# Nanobody variants against a Glycomyces MoaF-like domain

An exposed phenylalanine, set among hydrophobic strand residues and bordered by acidic side chains, marked the site on the target, a MoaF-like domain-containing protein from Glycomyces.

Target sequence: MSDFAFAGKVFEIRLDNGVVFRNTYGPGGDKLRYEMIDGATEGGSGTVDLYVGEVAEGVYLVGWNEESGTAVTQVMDFNTKRITAFFSLDEDGGRTGEVHDGTFQEVI

Starting nanobody: QLQLVESGGGLVQAGGSMRLSCAASGTIFIFLMGWHRQAPGKQRELVAKIVFKKIKYDDSVKGRFTISRDNTKNTVYLQMNSLKVEDTAVYYCAARIFLDNEKEYWGQGTQVTVSS

Folding the sequences together gives this model.
Amino acid sequence: MSDFAFAGKVFEIRLDNGVVFRNTYGPGGDKLRYEMIDGATEGGSGTVDLYVGEVAEGVYLVGWNEESGTAVTQVMDFNTKRITAFFSLDEDGGRTGEVHDGTFQEVI
Amino acid sequence: QLQLVESGGGLVQAGGSMRLSCAASGTIFIFLMGWHRQAPGKQRELVAKIVFKKIKYDDSVKGRFTISRDNTKNTVYLQMNSLKVEDTAVYYCAARIFLDNEKEYWGQGTQVTVSS
């Protein structure tokens, strides 16, 4: 059983571009199922293996790789309930990326 | 079921200008939006695309076409200047969303006809 603050819990993530995700974390803290919440469900979910490090008390670096080659790195700060996410992807043989800020809240 | 709605097509004289737009439905994380075209008897080909902040143009339209994106409305535009008869085609809006399902979504297409 993981002692990560997110393990075995469900969160809503709201990003600065208006996108909302529902993230369901496995009890081991090493798996995530995410889905986009806006009434459109097609292409809006996935299940990934997580790479996690606690970088400060209650602050986690959480990363994963998509089959497409897209990589996501998040910093979840449980002290403030703020999240910062870096999205990296390969297109036409080059890498590009974007950072988004947001908040998260546990779904009970 | 992401829906893409193109507008702005029609008939234009060679040397003229036209602006296409494409709006995506809903609040969906779209990391790629772009335009393809298909002329009669030809394969569908890329015209221009935006991936986050990176833009790519087909060589045949560089300097004449400009792609831009309004992320607040999930809308992409194609400004087409100095139009040529060879630009006559059905223009399709395309998008890919971030998540696990990186499949390509297509609009219905809009006809652009350039007359001499």

All structures and binding effects were computed, and none was measured. Numbering runs sequentially along each chain and follows no antibody scheme.

In the starting model, that phenylalanine, Phe87, met the binder's Phe29 (CDR1), Phe52 (CDR2) and Phe98 (CDR3). Nearby, the target's Glu91 and Asp92 formed salt bridges with basic binder residues. Each trial was made from and compared with the parent, the best design up to that point.

1. F52V shortened a CDR2 residue that lay against the target's Phe87, Leu89, Thr96, Gly97 and Glu98. The mutation was predicted to be severely damaging. No reliable pose emerged, perhaps because valine was too small to cover this stretch of sheet.

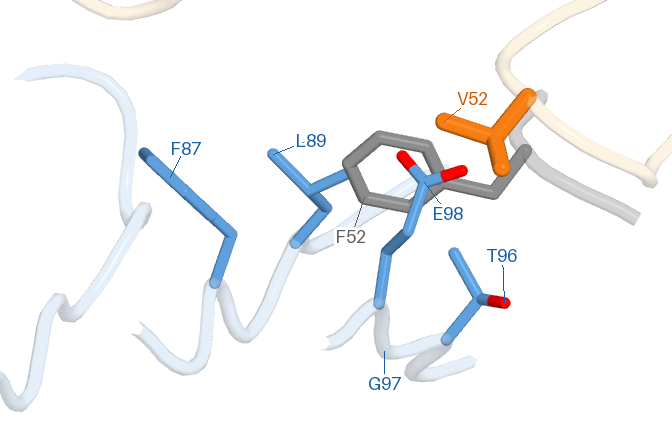
F52V near target Phe87, Leu89 and Thr96 to Glu98, with the old side chain gray, the new one orange and target residues blue. Here and below, any dashes link polar atoms that lie close in one sampled model; the text goes by what most predictions agree on, which may be fewer bonds.

2. I28Y/F31L altered CDR1, where Ile28 touched target Ala40 and made a backbone hydrogen bond to Asp38, and Phe31 rested on target Leu89. The modelled interaction got much stronger, and this variant became the parent. Tyr28 packed against target Gly39 and Ala40 and hydrogen-bonded to the Gly39 backbone. Leu31 kept the Leu89 contact, and binder Phe29 reached target Phe21. CDR1 probably sat better, though neither mutation could be credited alone.

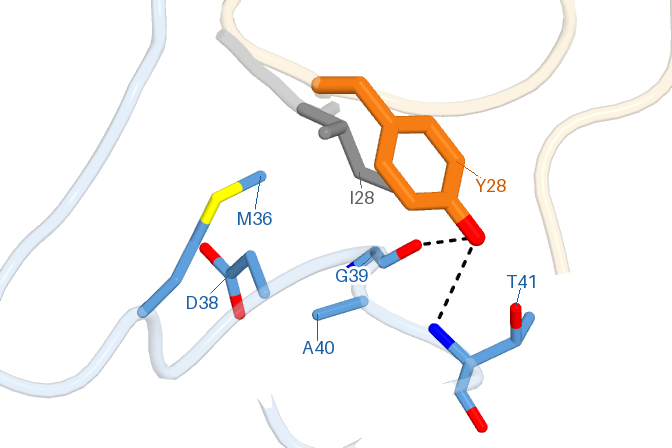
I28Y beside target Met36 and Asp38 to Thr41.

3. F29Q/D100Y replaced Phe29, which contacted target Val19, Phe21, Phe87 and His100, and CDR3's Asp100, which had no steady partner. The pair was predicted to bind more weakly. The pose shifted, with Gln29 meeting target Asn17 and Tyr100 engaging target Phe21, Tyr34, Gly44 and Glu66. Binder Leu31 left Leu89, and Arg96 lost its salt bridge to Glu91. The new contacts apparently failed to repay these losses and the missing Phe29 ring.

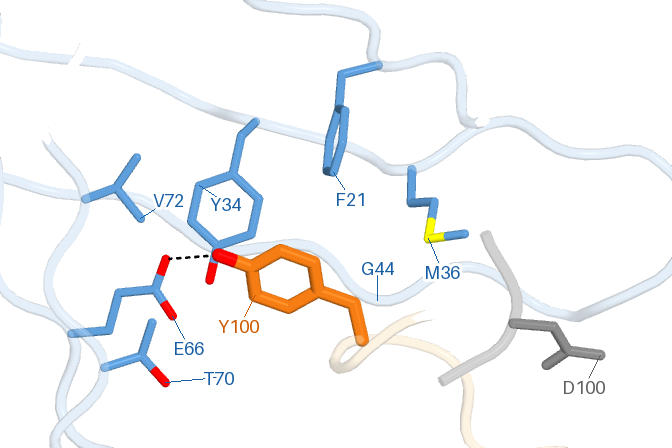
D100Y near target Phe21, Tyr34, Gly44 and Glu66, with the old binder laid onto the new pose.

4. R96K exchanged the CDR3 arginine that paired with target Glu91 for another cation. This was predicted to be harmful. Lys96 held no steady target contact, suggesting that the salt bridge needed arginine's reach or its broad guanidinium group as well as its charge.

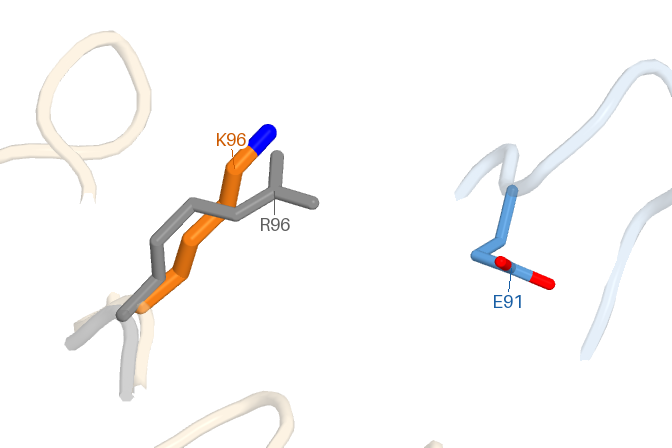
R96K and target Glu91.

5. Y28N put a small amide in place of the ring lying along target Gly39 and Ala40. The variant was expected to be a far weaker binder. It could not be placed with confidence; asparagine plausibly lacked the surface and length to engage that loop.

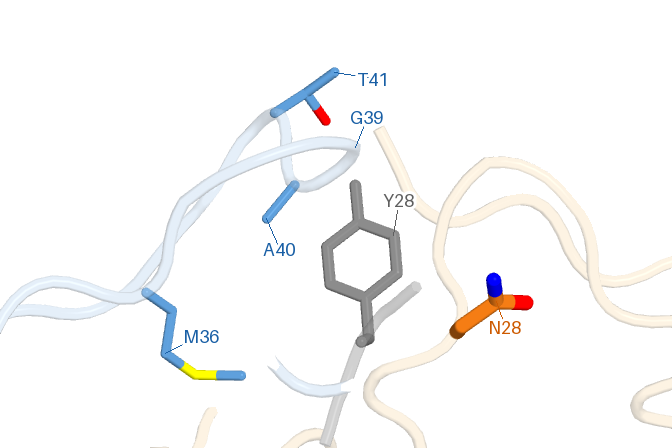
Y28N with target Met36, Gly39, Ala40 and Thr41.

6. R96E reversed the charge of the binder residue bridging to target Glu91. The modelled interaction got much weaker. Glu96 found no stable partner, and binder Lys49 also lost its packing against Glu91. Repulsion between carboxylates likely added to the cost of the broken bridge.

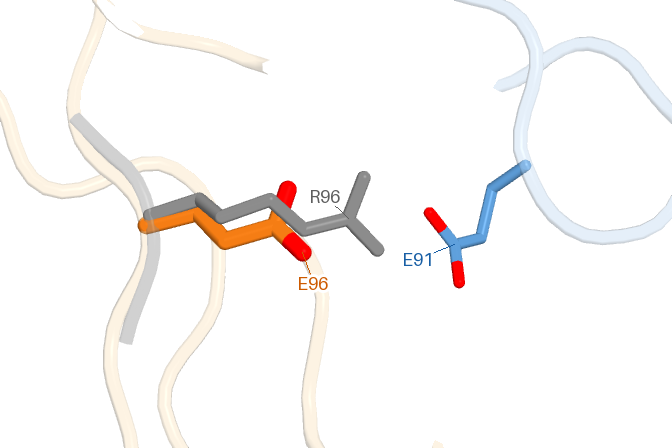
R96E and target Glu91.

7. F52Y added a hydroxyl to the ring covering target Phe87, Leu89 and Thr96 to Glu98. The addition was predicted to be very harmful. With no dependable pose, the cause stayed uncertain, but the hydroxyl may have lacked room or a hydrogen-bond partner.

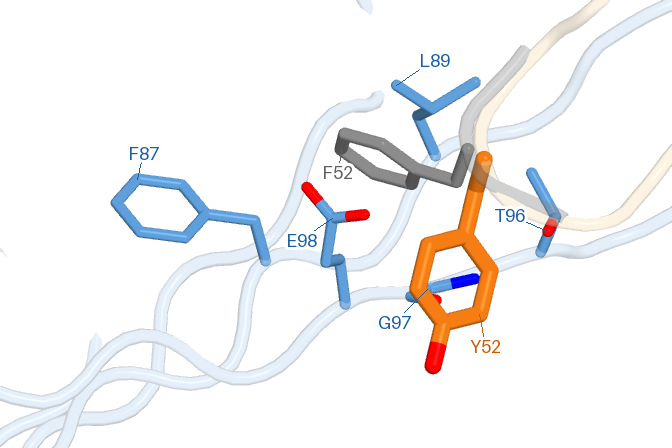
F52Y laid onto the parent's pose, near target Phe87, Leu89 and Thr96 to Glu98.

8. K54R changed a CDR2 lysine that hydrogen-bonded to the backbone of target Glu91. It was predicted to be tolerated, with no clear gain, so the parent stayed. Arg54 lay against target Gly94 and Thr96 instead, seemingly an even trade.

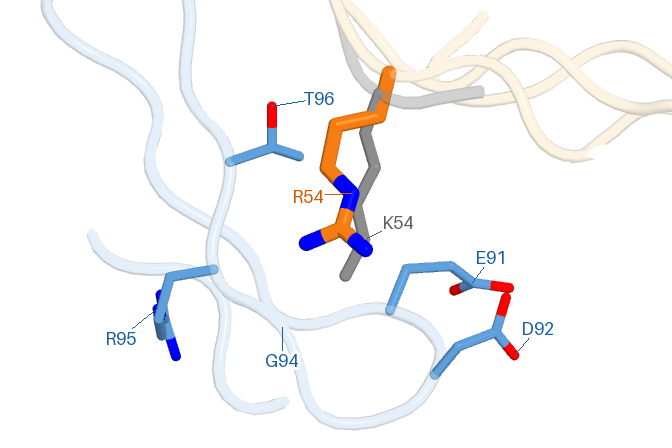
K54R beside target Glu91, Asp92 and Gly94 to Thr96.

9. F52I/D100G replaced the ring on the target's Phe87 and Leu89 patch and removed the unengaged Asp100 side chain. This variant was predicted to bind far more weakly. Ile52 kept the other neighbours but missed Phe87. The Gly100 backbone hydrogen-bonded to target Tyr34, which binder Leu99 no longer touched. Lost aromatic packing would fit the earlier results at position 52, although glycine's flexibility may have contributed.

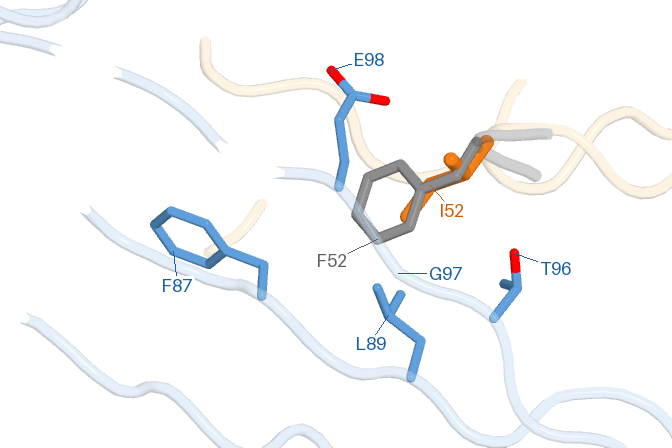
F52I with target Phe87, Leu89 and Thr96 to Glu98.

10. F98Y added a hydroxyl to the CDR3 ring nestled among target Phe21, Tyr34, Glu66, Thr70, Val72 and Phe87. The mutation was predicted to be advantageous and was carried forward. Tyr98 stayed against Phe21, Glu66 and Phe87 and hydrogen-bonded to Glu66, while binder Val51 gained a backbone hydrogen bond to target Thr96. A carboxylate ready to accept the hydroxyl probably explained the gain.

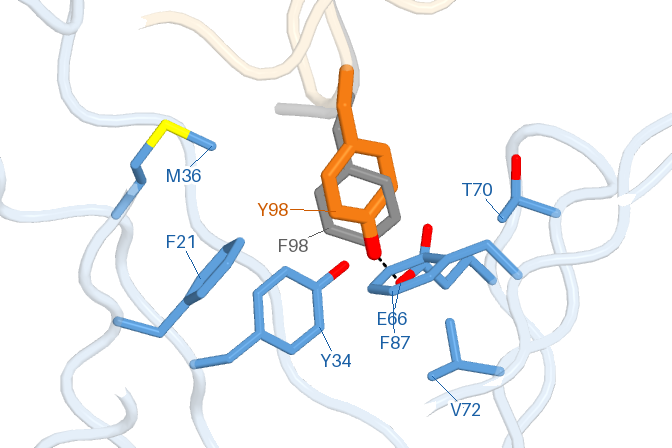
F98Y among target Phe21, Tyr34, Glu66, Thr70, Val72 and Phe87.

11. F52E/L99I put an acid in place of the ring on target Phe87 and Leu89, and reshaped the CDR3 leucine touching target Tyr34, Met36 and Gly44. A much weaker binder was expected. No trustworthy pose was found. A charge on a hydrophobic patch beside target Glu98 seemed the likelier cause, but the mutations were not tested separately.

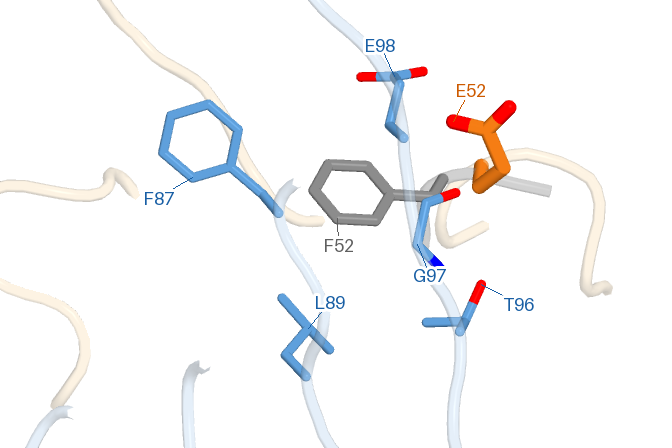
F52E laid onto the parent's pose, near target Phe87, Leu89 and Thr96 to Glu98.

12. L99V shortened that same leucine on target Tyr34, Met36 and Gly44. It was predicted to be harmless but no better, and was not kept. Val99 retained Tyr34 and Gly44 and exchanged Met36 for Ser45. Small gains and losses elsewhere appeared to balance.

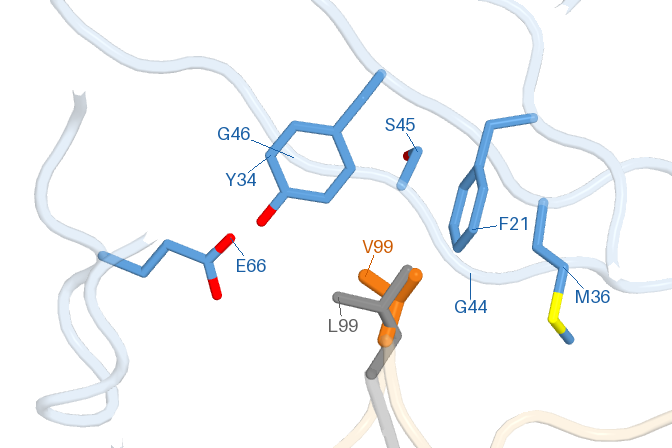
L99V near target Tyr34, Met36, Gly44 and Ser45.

13. L31V trimmed the CDR1 residue resting on target Leu89. The variant was predicted to bind more tightly and became the parent. Val31 still touched Leu89, and binder Val51 now packed against target Thr96. The smaller side chain may have let CDR2 settle closer.

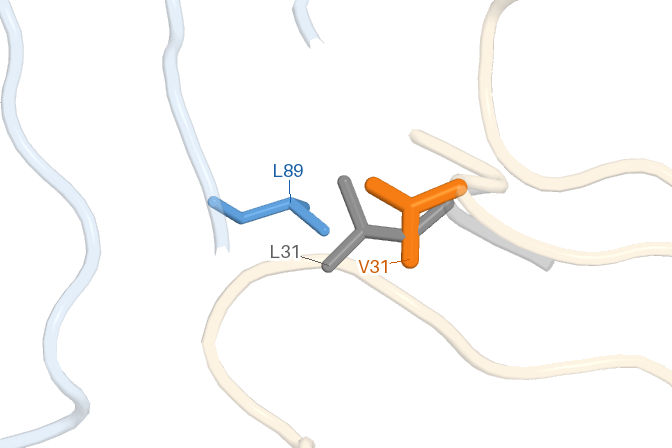
L31V and target Leu89.

14. Y28N/Y98L removed two binder tyrosines: Tyr28, by now against target Ala40 and Thr41, and Tyr98, which met target Phe21, Glu66 and Phe87. Together they were predicted to be highly damaging. Asn28 only grazed target Val19 and Thr41, and Leu98 kept just Phe87, losing the Glu66 hydrogen bond. Since Y28N had been costly by itself, the share due to Y98L was unclear.

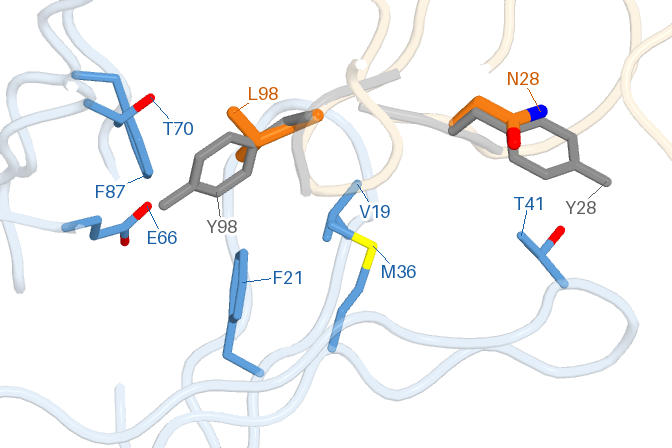
Y28N/Y98L with target Val19, Phe21, Thr41, Glu66 and Phe87.

15. L32N placed an amide at a CDR1 position that only brushed target Glu91. The modelled interaction got weaker. Asn32 gained a hydrogen bond to Glu91, so the contacts did not explain the result.

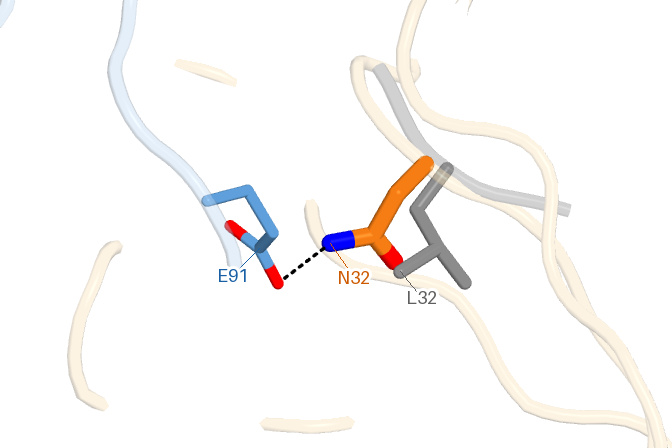
L32N and target Glu91.

16. F29V cut back the CDR1 ring seated on target Val19, Phe21, Phe87 and His100. The variant was predicted to bind much more weakly. Val29 merely skimmed target Asn17, Val19 and His100. New binder contacts with target Ala40 and Thr41 apparently could not replace the lost aromatic packing.

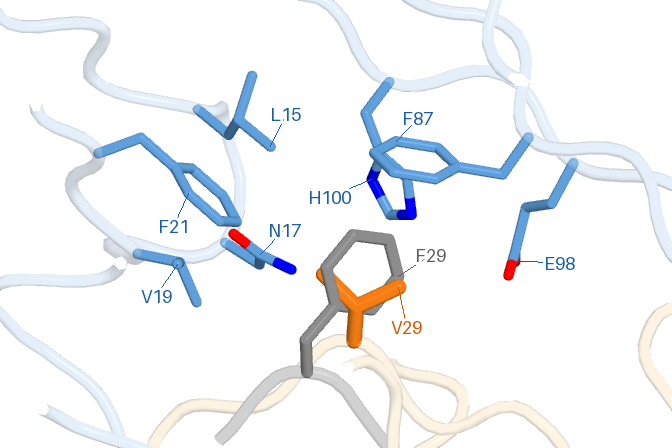
F29V among target Asn17, Val19, Phe21, Phe87 and His100.

The best design overall came from trial 13. It carried I28Y/F31V/F98Y relative to the start and was predicted to bind far more tightly, with a confidently modelled interface.

Final nanobody: QLQLVESGGGLVQAGGSMRLSCAASGTYFIVLMGWHRQAPGKQRELVAKIVFKKIKYDDSVKGRFTISRDNTKNTVYLQMNSLKVEDTAVYYCAARIYLDNEKEYWGQGTQVTVSS

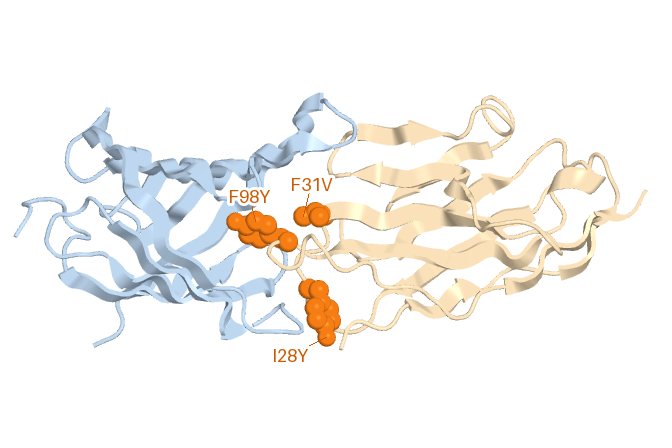
The final complex, with the target pale blue, the binder pale orange and side chains that differ from the start as orange spheres.

The predictions favored three binder rings around target Phe87: phenylalanine at 29, phenylalanine at 52, and tyrosine at 98, where target Glu66 could accept the hydroxyl. They also favored tyrosine at 28 along the target's Ala40 loop, a compact valine at 31 on target Leu89, and arginine at 96 joining Lys49 opposite target Glu91. Binder positions 54 and 99 each accepted a conservative replacement. They argued against smaller side chains at 28, 29 or 52, added polarity at 52, asparagine at 32, and lysine or, above all, an acid at 96.